Testing substitutions in a minibinder against dynein axonemal light chain 1

The starting design was a 66-residue minibinder, modelled with its third strand paired against a strand of the target, dynein axonemal light chain 1. All structures and binding changes described here were computed, with nothing measured in the lab.

Target sequence: MDNNLAALTVVEKLSLSTNMIEKISGINSLKNLKILSLGRNNIKTFSGLEAVGEHLEQLWISYNQIEKIKGVNVLKALKVLYMSNNLVKDWAEFNRLQEIPLLEDLLFINNPICENMDVESWRSQVTRRLPKLKKLDAIPVV

Starting binder sequence: MELVYRRESEDGYEIVVRESERGVELHIRNPRASRKLSLIVAAFRKGDAVYVSINGKVYELEPERR

In silico complex, binder last:
């Protein structure tokens, strides 16, 4: 292994926000990646995270076009998921977040699933489904 | 101590590498790109220069002097 390449593969934060990304790919070489920012892109699915799933701790993917979150089970170390302003609309899909064992901090406002719900109803529905959650939409869960 | 390397490319990329005791951060932004971006992202050093590969194209970054 090239010493120069090994030093640069220690990238721990990658920001690809405000691009035109439609599909997550090409990040396999970032074996130490802890924070991935993909905000304000055109992403529709969570595919492509397998190579980083064992160590990624934060995923910031707000302002995309995600309807389905199938594949989130690869995120074994994830503690923070910011995915406000996406297109998730039903509870069957939302419940897939239960497959993320260490998830503590969720930002999910401005998805269709929470439209026309008051804040208290929204928070109650989420905390019942994700009982280990410590923060929802920037407000601590009591 | 933080070392910063930067490039603004003619094809619209803003590329920043930040190197510190906390680790290495790589920031890539091109909000005007019109094509699907299948990133192969690698950052490497050769001499005093830092290089970033995006979609098979290699960009040389300049150190930011502060």
């Amino acid at each position: 292994m090239d010493n120069n390449l090994a030093a640069l593969t220690v990238v721990e934060k990658l920001s690809l926000s405000t691009n035109m990304i439609e599909k997550i790919s090409g990040i396999n070489s970032l074996k130490n990646l802890k924070i991935l920012s993909l905000g304000r892109n055109n992403i529709k699915t969570f595919s492509g995270l397998e190579a980083v799933g064992e160590h990624l701790e934060q995923l910031w993917i707000s302002y995309n076009q995600i309807e389905k979150i199938k594949g989130v089970n690869v995120l074994k170390a994830l503690k923070v998921l910011y995915m406000s302003n996406n297109l998730v609309k039903d509870w069957a899909e939302f419940n897939r977040l239960q497959e993320i064992p260490l998830l503590e901090d969720l930002l999910f406002i401005n998805n269709p699933i929470c439209e026309n719900m008051d804040v208290e109803s929204w928070r109650s529905q989420v905390t019942r489904r994700l009982p280990k959650l410590k923060k929802l939409d920037a407000i601590p869960v009591v | 101590m933080e070392l910063v390397y930067r490039r603004e490319s003619e094809d619209g990329y803003e590329i920043v590498v930040r190197e510190s005791e906390r680790g290495v951060e790589l920031h890539i932004r091109n909000p005007r790109a019109s094509r699907k971006l299948s990133l192969i992202v690698a950052a490497f050093r050769k001499g005093d220069a830092v290089y970033v590969s995006i979609n098979g194209k290699v960009y040389e970054l300049e150190p930011e002097r502060r």

Binder Val24, Leu26 and Ile28 formed backbone hydrogen bonds along target Glu12, Lys13 and Ser15. In the following binder loop, Leu37 lay against target Asn19 and Ile21, while Ala43, in the fourth strand, rested on target Leu8. Each candidate was built on the template, meaning the best design so far, and compared with it. Substitutions always refer to the binder.

With p.Arg29Lys, p.Pro31Gly, p.Ser34Asn and p.Leu37Ile, the first candidate was predicted to bind about as well as the template. The pose shifted: Lys29 left target Thr18, Ile37 kept target Ile21 but lost Asn19, and binder Leu39 came off target Leu16. Gly31 and Asn34 had little or no contact. The starting design remained the template.

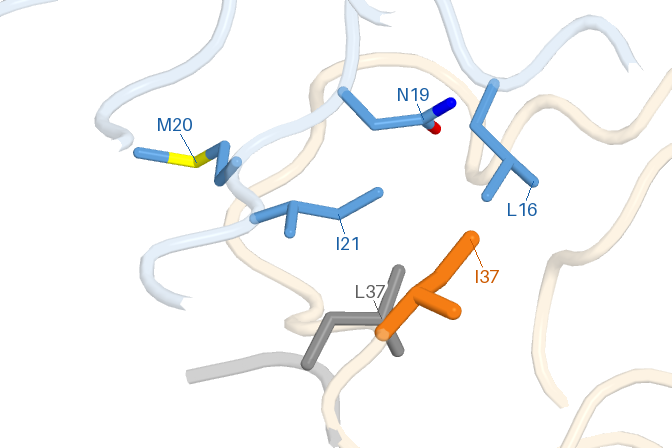
Position 37 in p.Leu37Ile, with the old side chain gray, the new one orange, and target Leu16, Asn19, Met20 and Ile21 blue. The close-ups each come from a single predicted structure, whose polar contacts are dashed; some don't hold up in repeat predictions, and the text doesn't count them.

Compared with the template, p.Ser38Ala and p.Phe44His produced roughly equivalent predicted binding. Loop residue 38 only grazed target Ser25 in either form. In the fourth strand, His44 settled against target Leu8, which phenylalanine had merely brushed, but this brought no evident benefit and the pair was set aside.

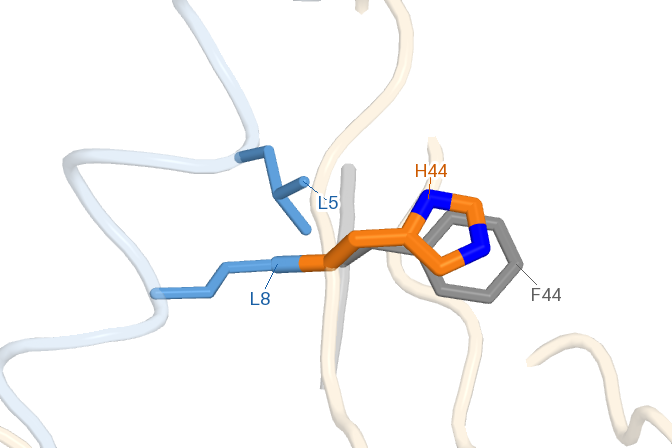
The p.Phe44His substitution beside target Leu5 and Leu8.

Checked in silico, p.Glu25Arg, p.Arg29Lys, p.Ile40Val and p.Arg45Asn looked like a downgrade. No reliable pose emerged, so new contacts could not be read. Glu25 had lain against target Lys13, and arginine there may have brought two positive charges together, although any of the four changes could have contributed.

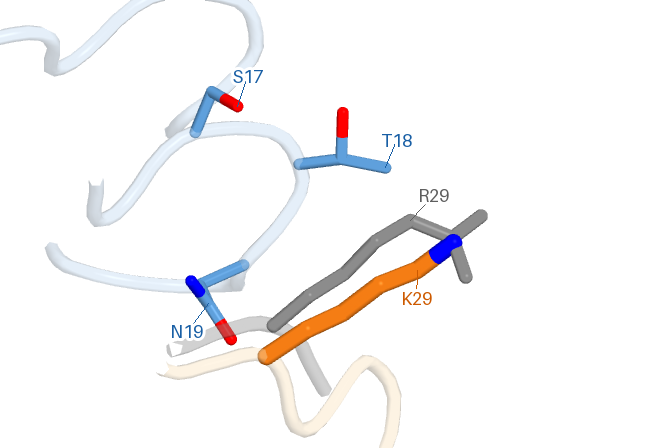
The p.Arg29Lys substitution with target Ser17, Thr18 and Asn19.

Together, p.Arg22Asp, p.Lys36Ser, p.Ile40Pro and p.Ala43Val made predicted binding little different. Val43 formed a backbone hydrogen bond with target Leu8, whereas Ser36 lost the contact with target Glu22 and Pro40 drew back from target Gly26. Asp22 stayed at the fringe. Gains and losses may have cancelled, and the template stood.

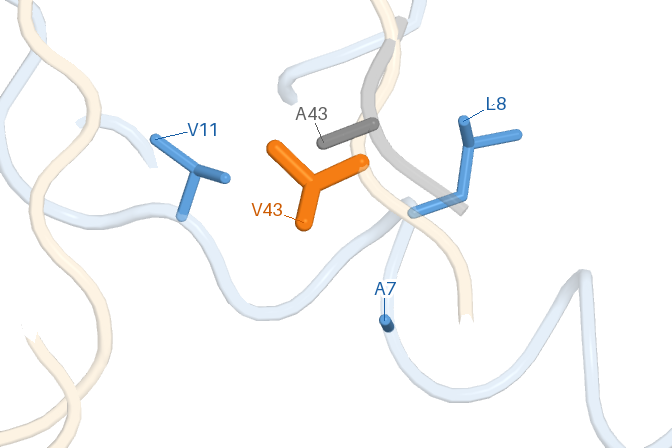
The p.Ala43Val substitution among target Ala7, Leu8 and Val11.

Upon p.Leu26Met, p.Arg29Asp, p.Ala43Pro and p.Arg45Tyr, the complex was predicted to form less readily. The replaced residues included three that had packed against target Leu14, Thr18 and Leu8. Without a trustworthy pose, the loss could not be traced to any one substitution.

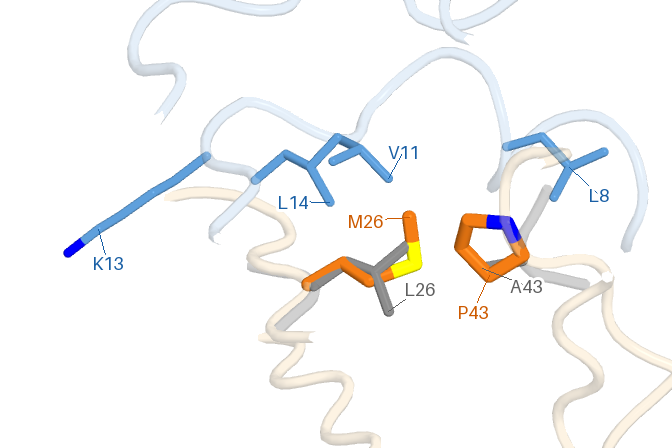
Substitutions p.Leu26Met and p.Ala43Pro with target Leu8, Val11, Lys13 and Leu14.

Next came p.Tyr51Phe alone: essentially no change in predicted binding. Neither ring, out on the fifth strand, made lasting contact with the target, which suggested that the hydroxyl had no interface role. It was not adopted at this point.

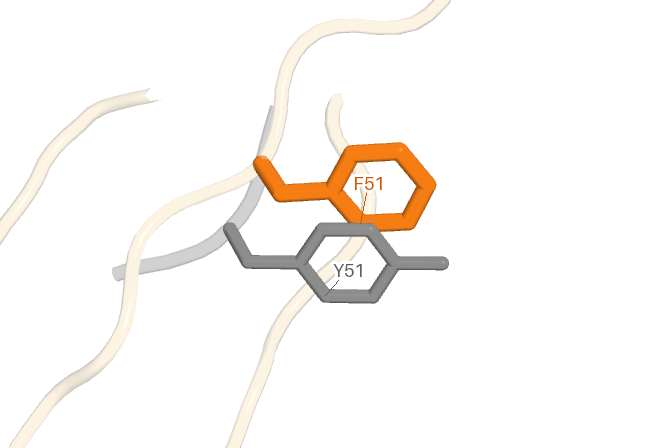
The p.Tyr51Phe substitution, with no target residue near enough to draw.

If p.Arg29Tyr and p.Lys46Arg were made, the binder was expected to bind about equally well. Tyr29 lay on target Thr18 as arginine had, suggesting that this contact did not require a positive charge. Arg46 just reached target Asn3, and binder Ala42 gained contact with target Leu8, but the template was unchanged.

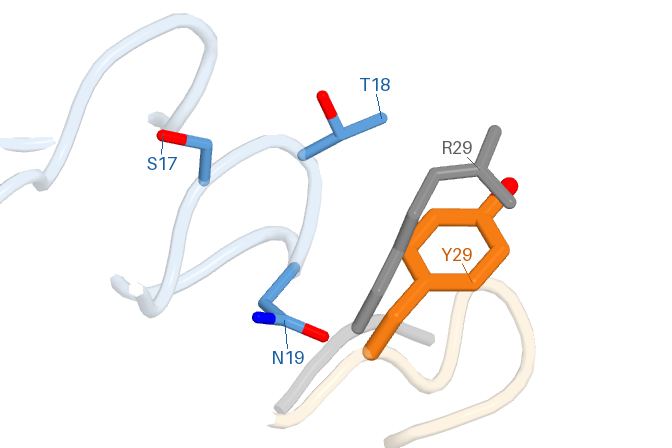
The p.Arg29Tyr substitution next to target Ser17, Thr18 and Asn19.

Relative to the template, p.Leu37Gln produced much tighter predicted binding. Leucine had packed against target Asn19 and Ile21, whereas glutamine only skimmed Asn19 through Glu22. The new contacts appeared around it: binder Asn30 made a backbone hydrogen bond with target Thr18, Ala33 met target Met20, and Leu39 moved from target Leu16 to Asn19. A polar amide probably suited the exposed backbone of this target loop and let the binder loop settle differently. This candidate became the template.

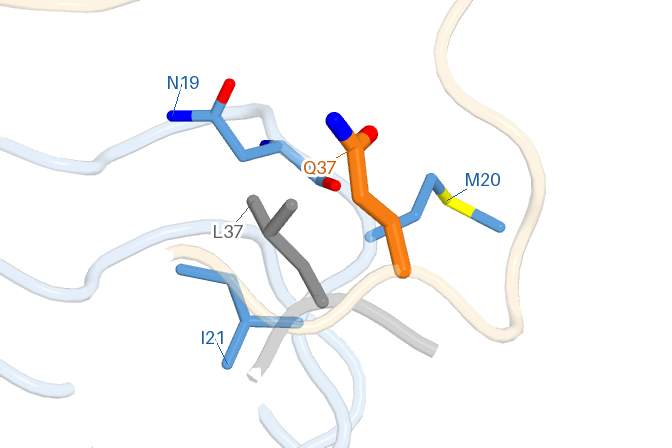
The p.Leu37Gln substitution facing target Asn19, Met20 and Ile21.

On computation, p.Glu25Pro with p.Lys46Trp looked like a major downgrade, and no dependable pose was found. Glu25 had contacted target Lys13, while Lys46 had only brushed target Asn4. Proline lacks a backbone amide hydrogen and may have distorted the pairing strand, though the bulky tryptophan could not be cleared of blame.

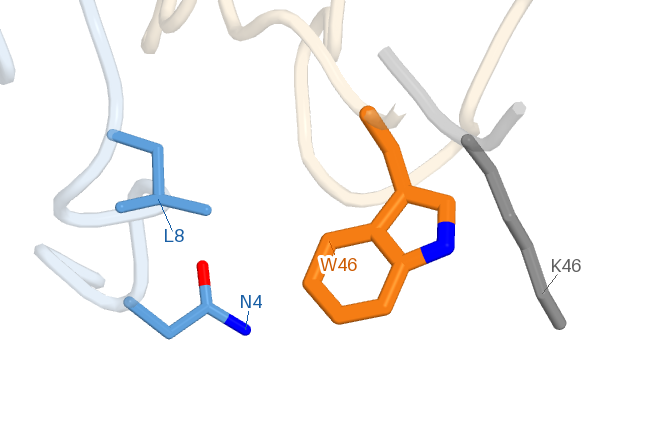
The p.Lys46Trp substitution near target Asn4 and Leu8.

The pair p.Ser38Thr and p.Phe44Tyr made predicted binding stronger. Thr38 added a light touch on target Lys23 to that on Ser25. Tyr44 packed against target Leu5, where phenylalanine had only grazed Asn4 and Ala7. Both side chains were slightly larger and plausibly filled out the interface edges. Their shares could not be separated, and both joined the template.

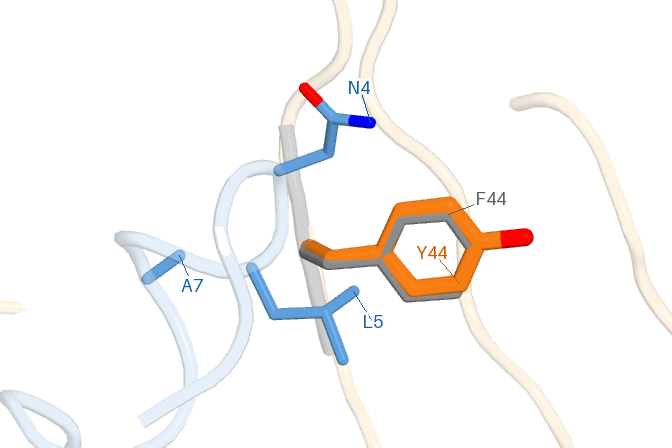
The p.Phe44Tyr substitution beside target Asn4, Leu5 and Ala7.

After p.Leu3Tyr, p.Ile28Val, p.Arg29Val and p.Gln37Leu, the modelled complex formed far less readily. In this template, Gln37 hydrogen-bonded through its side chain to the backbone of target Asn19, and through its own backbone to Met20 and Glu22. Leucine lost all of these, consistent with the earlier preference for glutamine. The shorter Val28 also lost target Leu16, while Val29 kept Thr18 and Tyr3 stayed clear of the target.

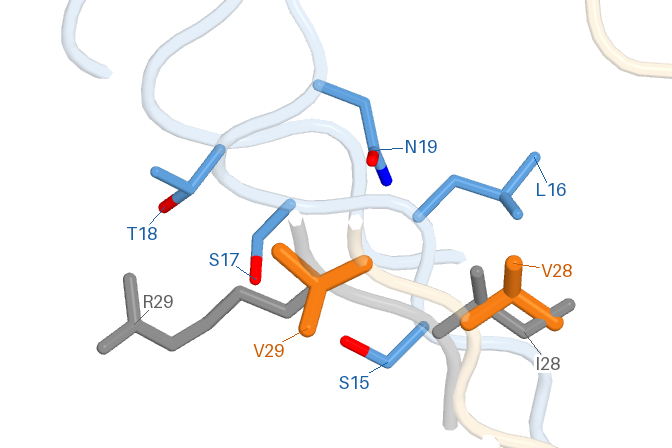
Substitutions p.Ile28Val and p.Arg29Val along target Ser15 through Asn19.

Then came p.Ala33Glu: a worse binder by prediction. Both alanine and glutamate lay against target Met20, so the contacts alone did not explain the drop. A charged carboxylate may have been a poorer neighbour for methionine than a small methyl group.

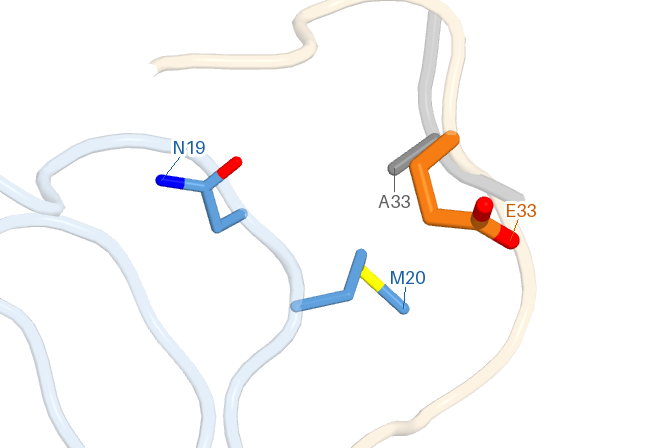
The p.Ala33Glu substitution against target Asn19 and Met20.

If p.Arg22Ala and p.Leu39His were introduced, the binder was expected to bind far worse. The model could not place it with confidence. Arg22 had been marginal, whereas Leu39 had packed on target Asn19 and Ile21, making the exchange of leucine for a polar ring the likelier, though unproven, cause.

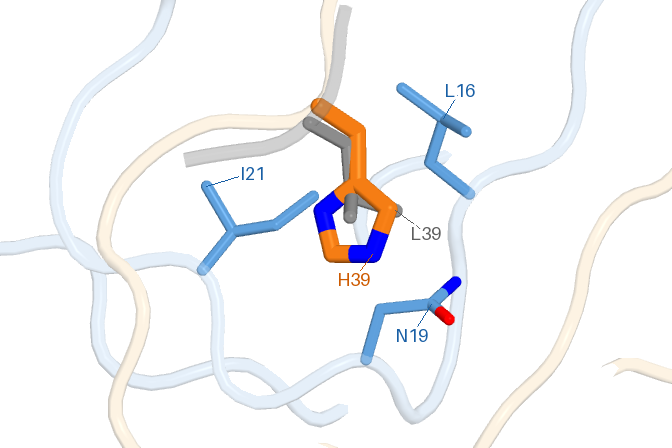
The p.Leu39His substitution with target Leu16, Asn19 and Ile21.

Set against the template, p.Glu25Asp, p.Leu26Met, p.Asn30Thr and p.Thr38Glu produced much looser predicted binding. Asp25 and Met26 kept their predecessors' contacts, and new hydrogen bonds appeared, including Glu38 to target Ser25. However, Thr30 lost the backbone bond to target Thr18, and Ala33 left target Met20. The loop arrangement that had arrived with Gln37 may have mattered more than the added bonds.

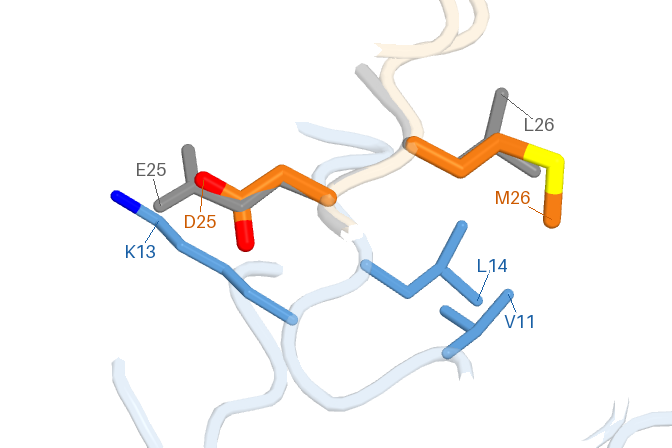
Substitutions p.Leu26Met and p.Glu25Asp beside target Val11, Lys13 and Leu14.

Assessed in silico, p.Arg22Asp, p.Arg29Ser, p.Ala43Pro and p.Glu60Arg looked like a large downgrade. The short Ser29 no longer packed on target Thr18. Pro43 nestled among target Leu8, Val11 and Leu30 but lacked alanine's backbone bond to Leu8. Asp22 remained peripheral and Arg60 made no lasting contact. No single cause could be isolated.

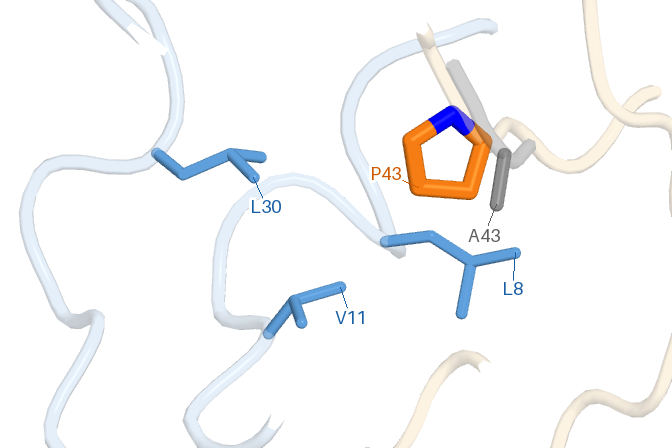
The p.Ala43Pro substitution among target Leu8, Val11 and Leu30.

Combining p.Arg22Gln, p.Gly23Arg, p.Val24Met and p.Arg35Met made predicted binding far weaker and left no credible pose. Val24 had started the strand pairing while resting on target Val10 and Val11, and the other three had been marginal contacts. A longer side chain there, or loss of the flexible glycine just before it, may have disrupted that end of the strand.

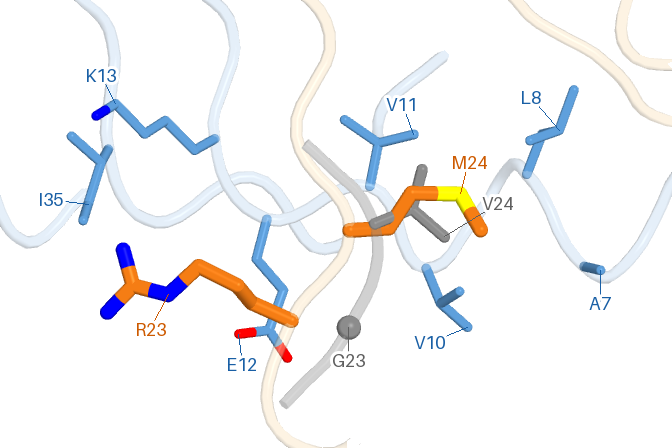
Substitutions p.Val24Met and p.Gly23Arg near target Leu8 and Val10 through Lys13.

Upon p.Glu25Tyr, the complex was predicted to form much less readily. Tyrosine still lay against target Lys13, but binder His27 lost its own contact with that lysine and hydrogen-bonded to target Ser15. Glutamate's negative charge may have complemented Lys13. Since aspartate had also appeared in a poorer candidate, albeit with other changes, charge alone was not shown to suffice.

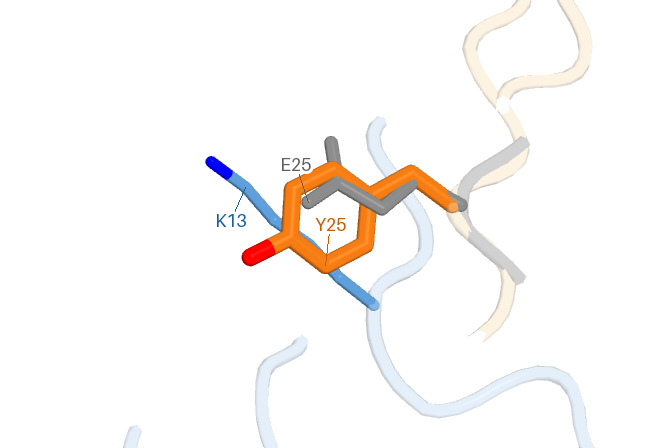
The p.Glu25Tyr substitution opposite target Lys13.

The following candidate carried p.Pro31Phe: a far worse binder in the model. Proline had only brushed target Thr18, and phenylalanine made no lasting contact. Binder Lys36 traded packing on target Asn42 for a salt bridge to Glu22. These small changes hardly explained the loss. Proline may have shaped this version of the loop, although glycine had been tolerated amid other substitutions in the starting design.

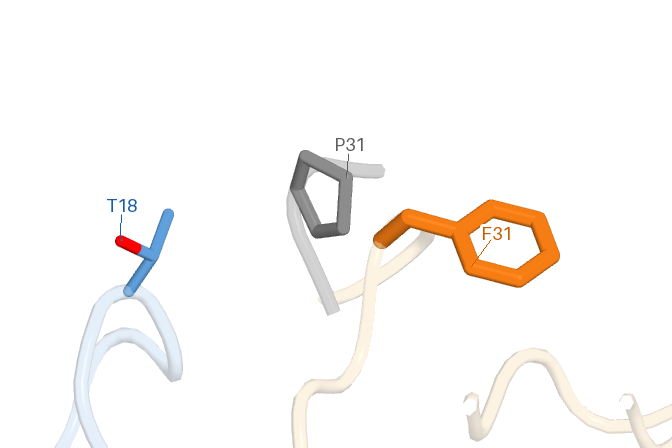
The p.Pro31Phe substitution near target Thr18.

If p.Ser34Arg, p.Ile40Thr, p.Ala43Pro and p.Tyr51Phe were made together, the binder was expected to bind better. Pro43 packed on target Leu8 while keeping the backbone bond, necessarily through its carbonyl, and binder Arg45 also closed onto Leu8. Thr40 stayed on target Gly26, Arg34 grazed target Met20, and Phe51 remained remote. Closer packing around Leu8 was a plausible cause, but Pro43 had occurred in two poorer candidates and could not be credited alone. All four were retained.

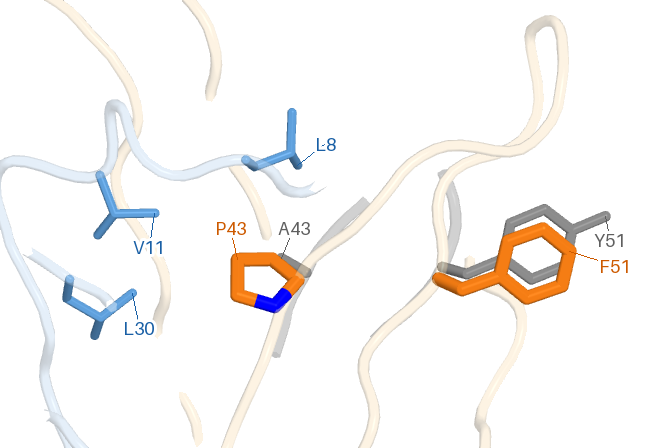
Substitutions p.Ala43Pro and p.Tyr51Phe, with target Leu8, Val11 and Leu30.

That candidate was the best overall, with a confidently modelled interface and far better predicted binding than the start. It carried p.Ser34Arg, p.Leu37Gln, p.Ser38Thr, p.Ile40Thr, p.Ala43Pro, p.Phe44Tyr and p.Tyr51Phe.

Final binder sequence: MELVYRRESEDGYEIVVRESERGVELHIRNPRARRKQTLTVAPYRKGDAVFVSINGKVYELEPERR

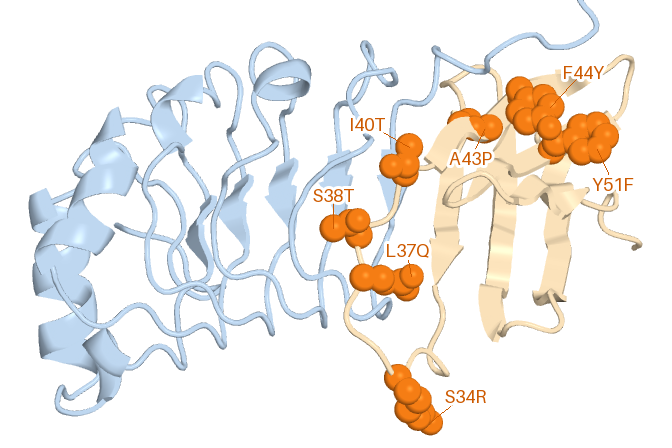
The whole final complex, with the target pale blue, the binder pale orange, and side chains differing from the start as orange spheres.

For this target, the predictions favored an intact pairing strand, with binder Val24, Leu26 and Ile28 laying hydrophobic side chains on target Val10, Val11, Leu14 and Leu16, and Glu25 facing target Lys13. The clearest preference was for glutamine at binder position 37, hydrogen-bonding to the backbone of the target's Asn19 to Glu22 loop, flanked by Asn30, Pro31, a small Ala33 and a hydrophobic Leu39. Thr38 near target Lys23, Tyr44 on Leu5 and Pro43 on Leu8 were favored too, though only in combinations.

The predictions disfavored tyrosine at binder position 25, phenylalanine at 31, glutamate at 33 and a return to leucine at 37. Proline within the pairing strand and replacements at 24, 26 or 39 also merited caution, on evidence from grouped substitutions. Throughout, extra contacts were a poorer guide to predicted binding than preserving the strand pairing and the fit of the loop beside it.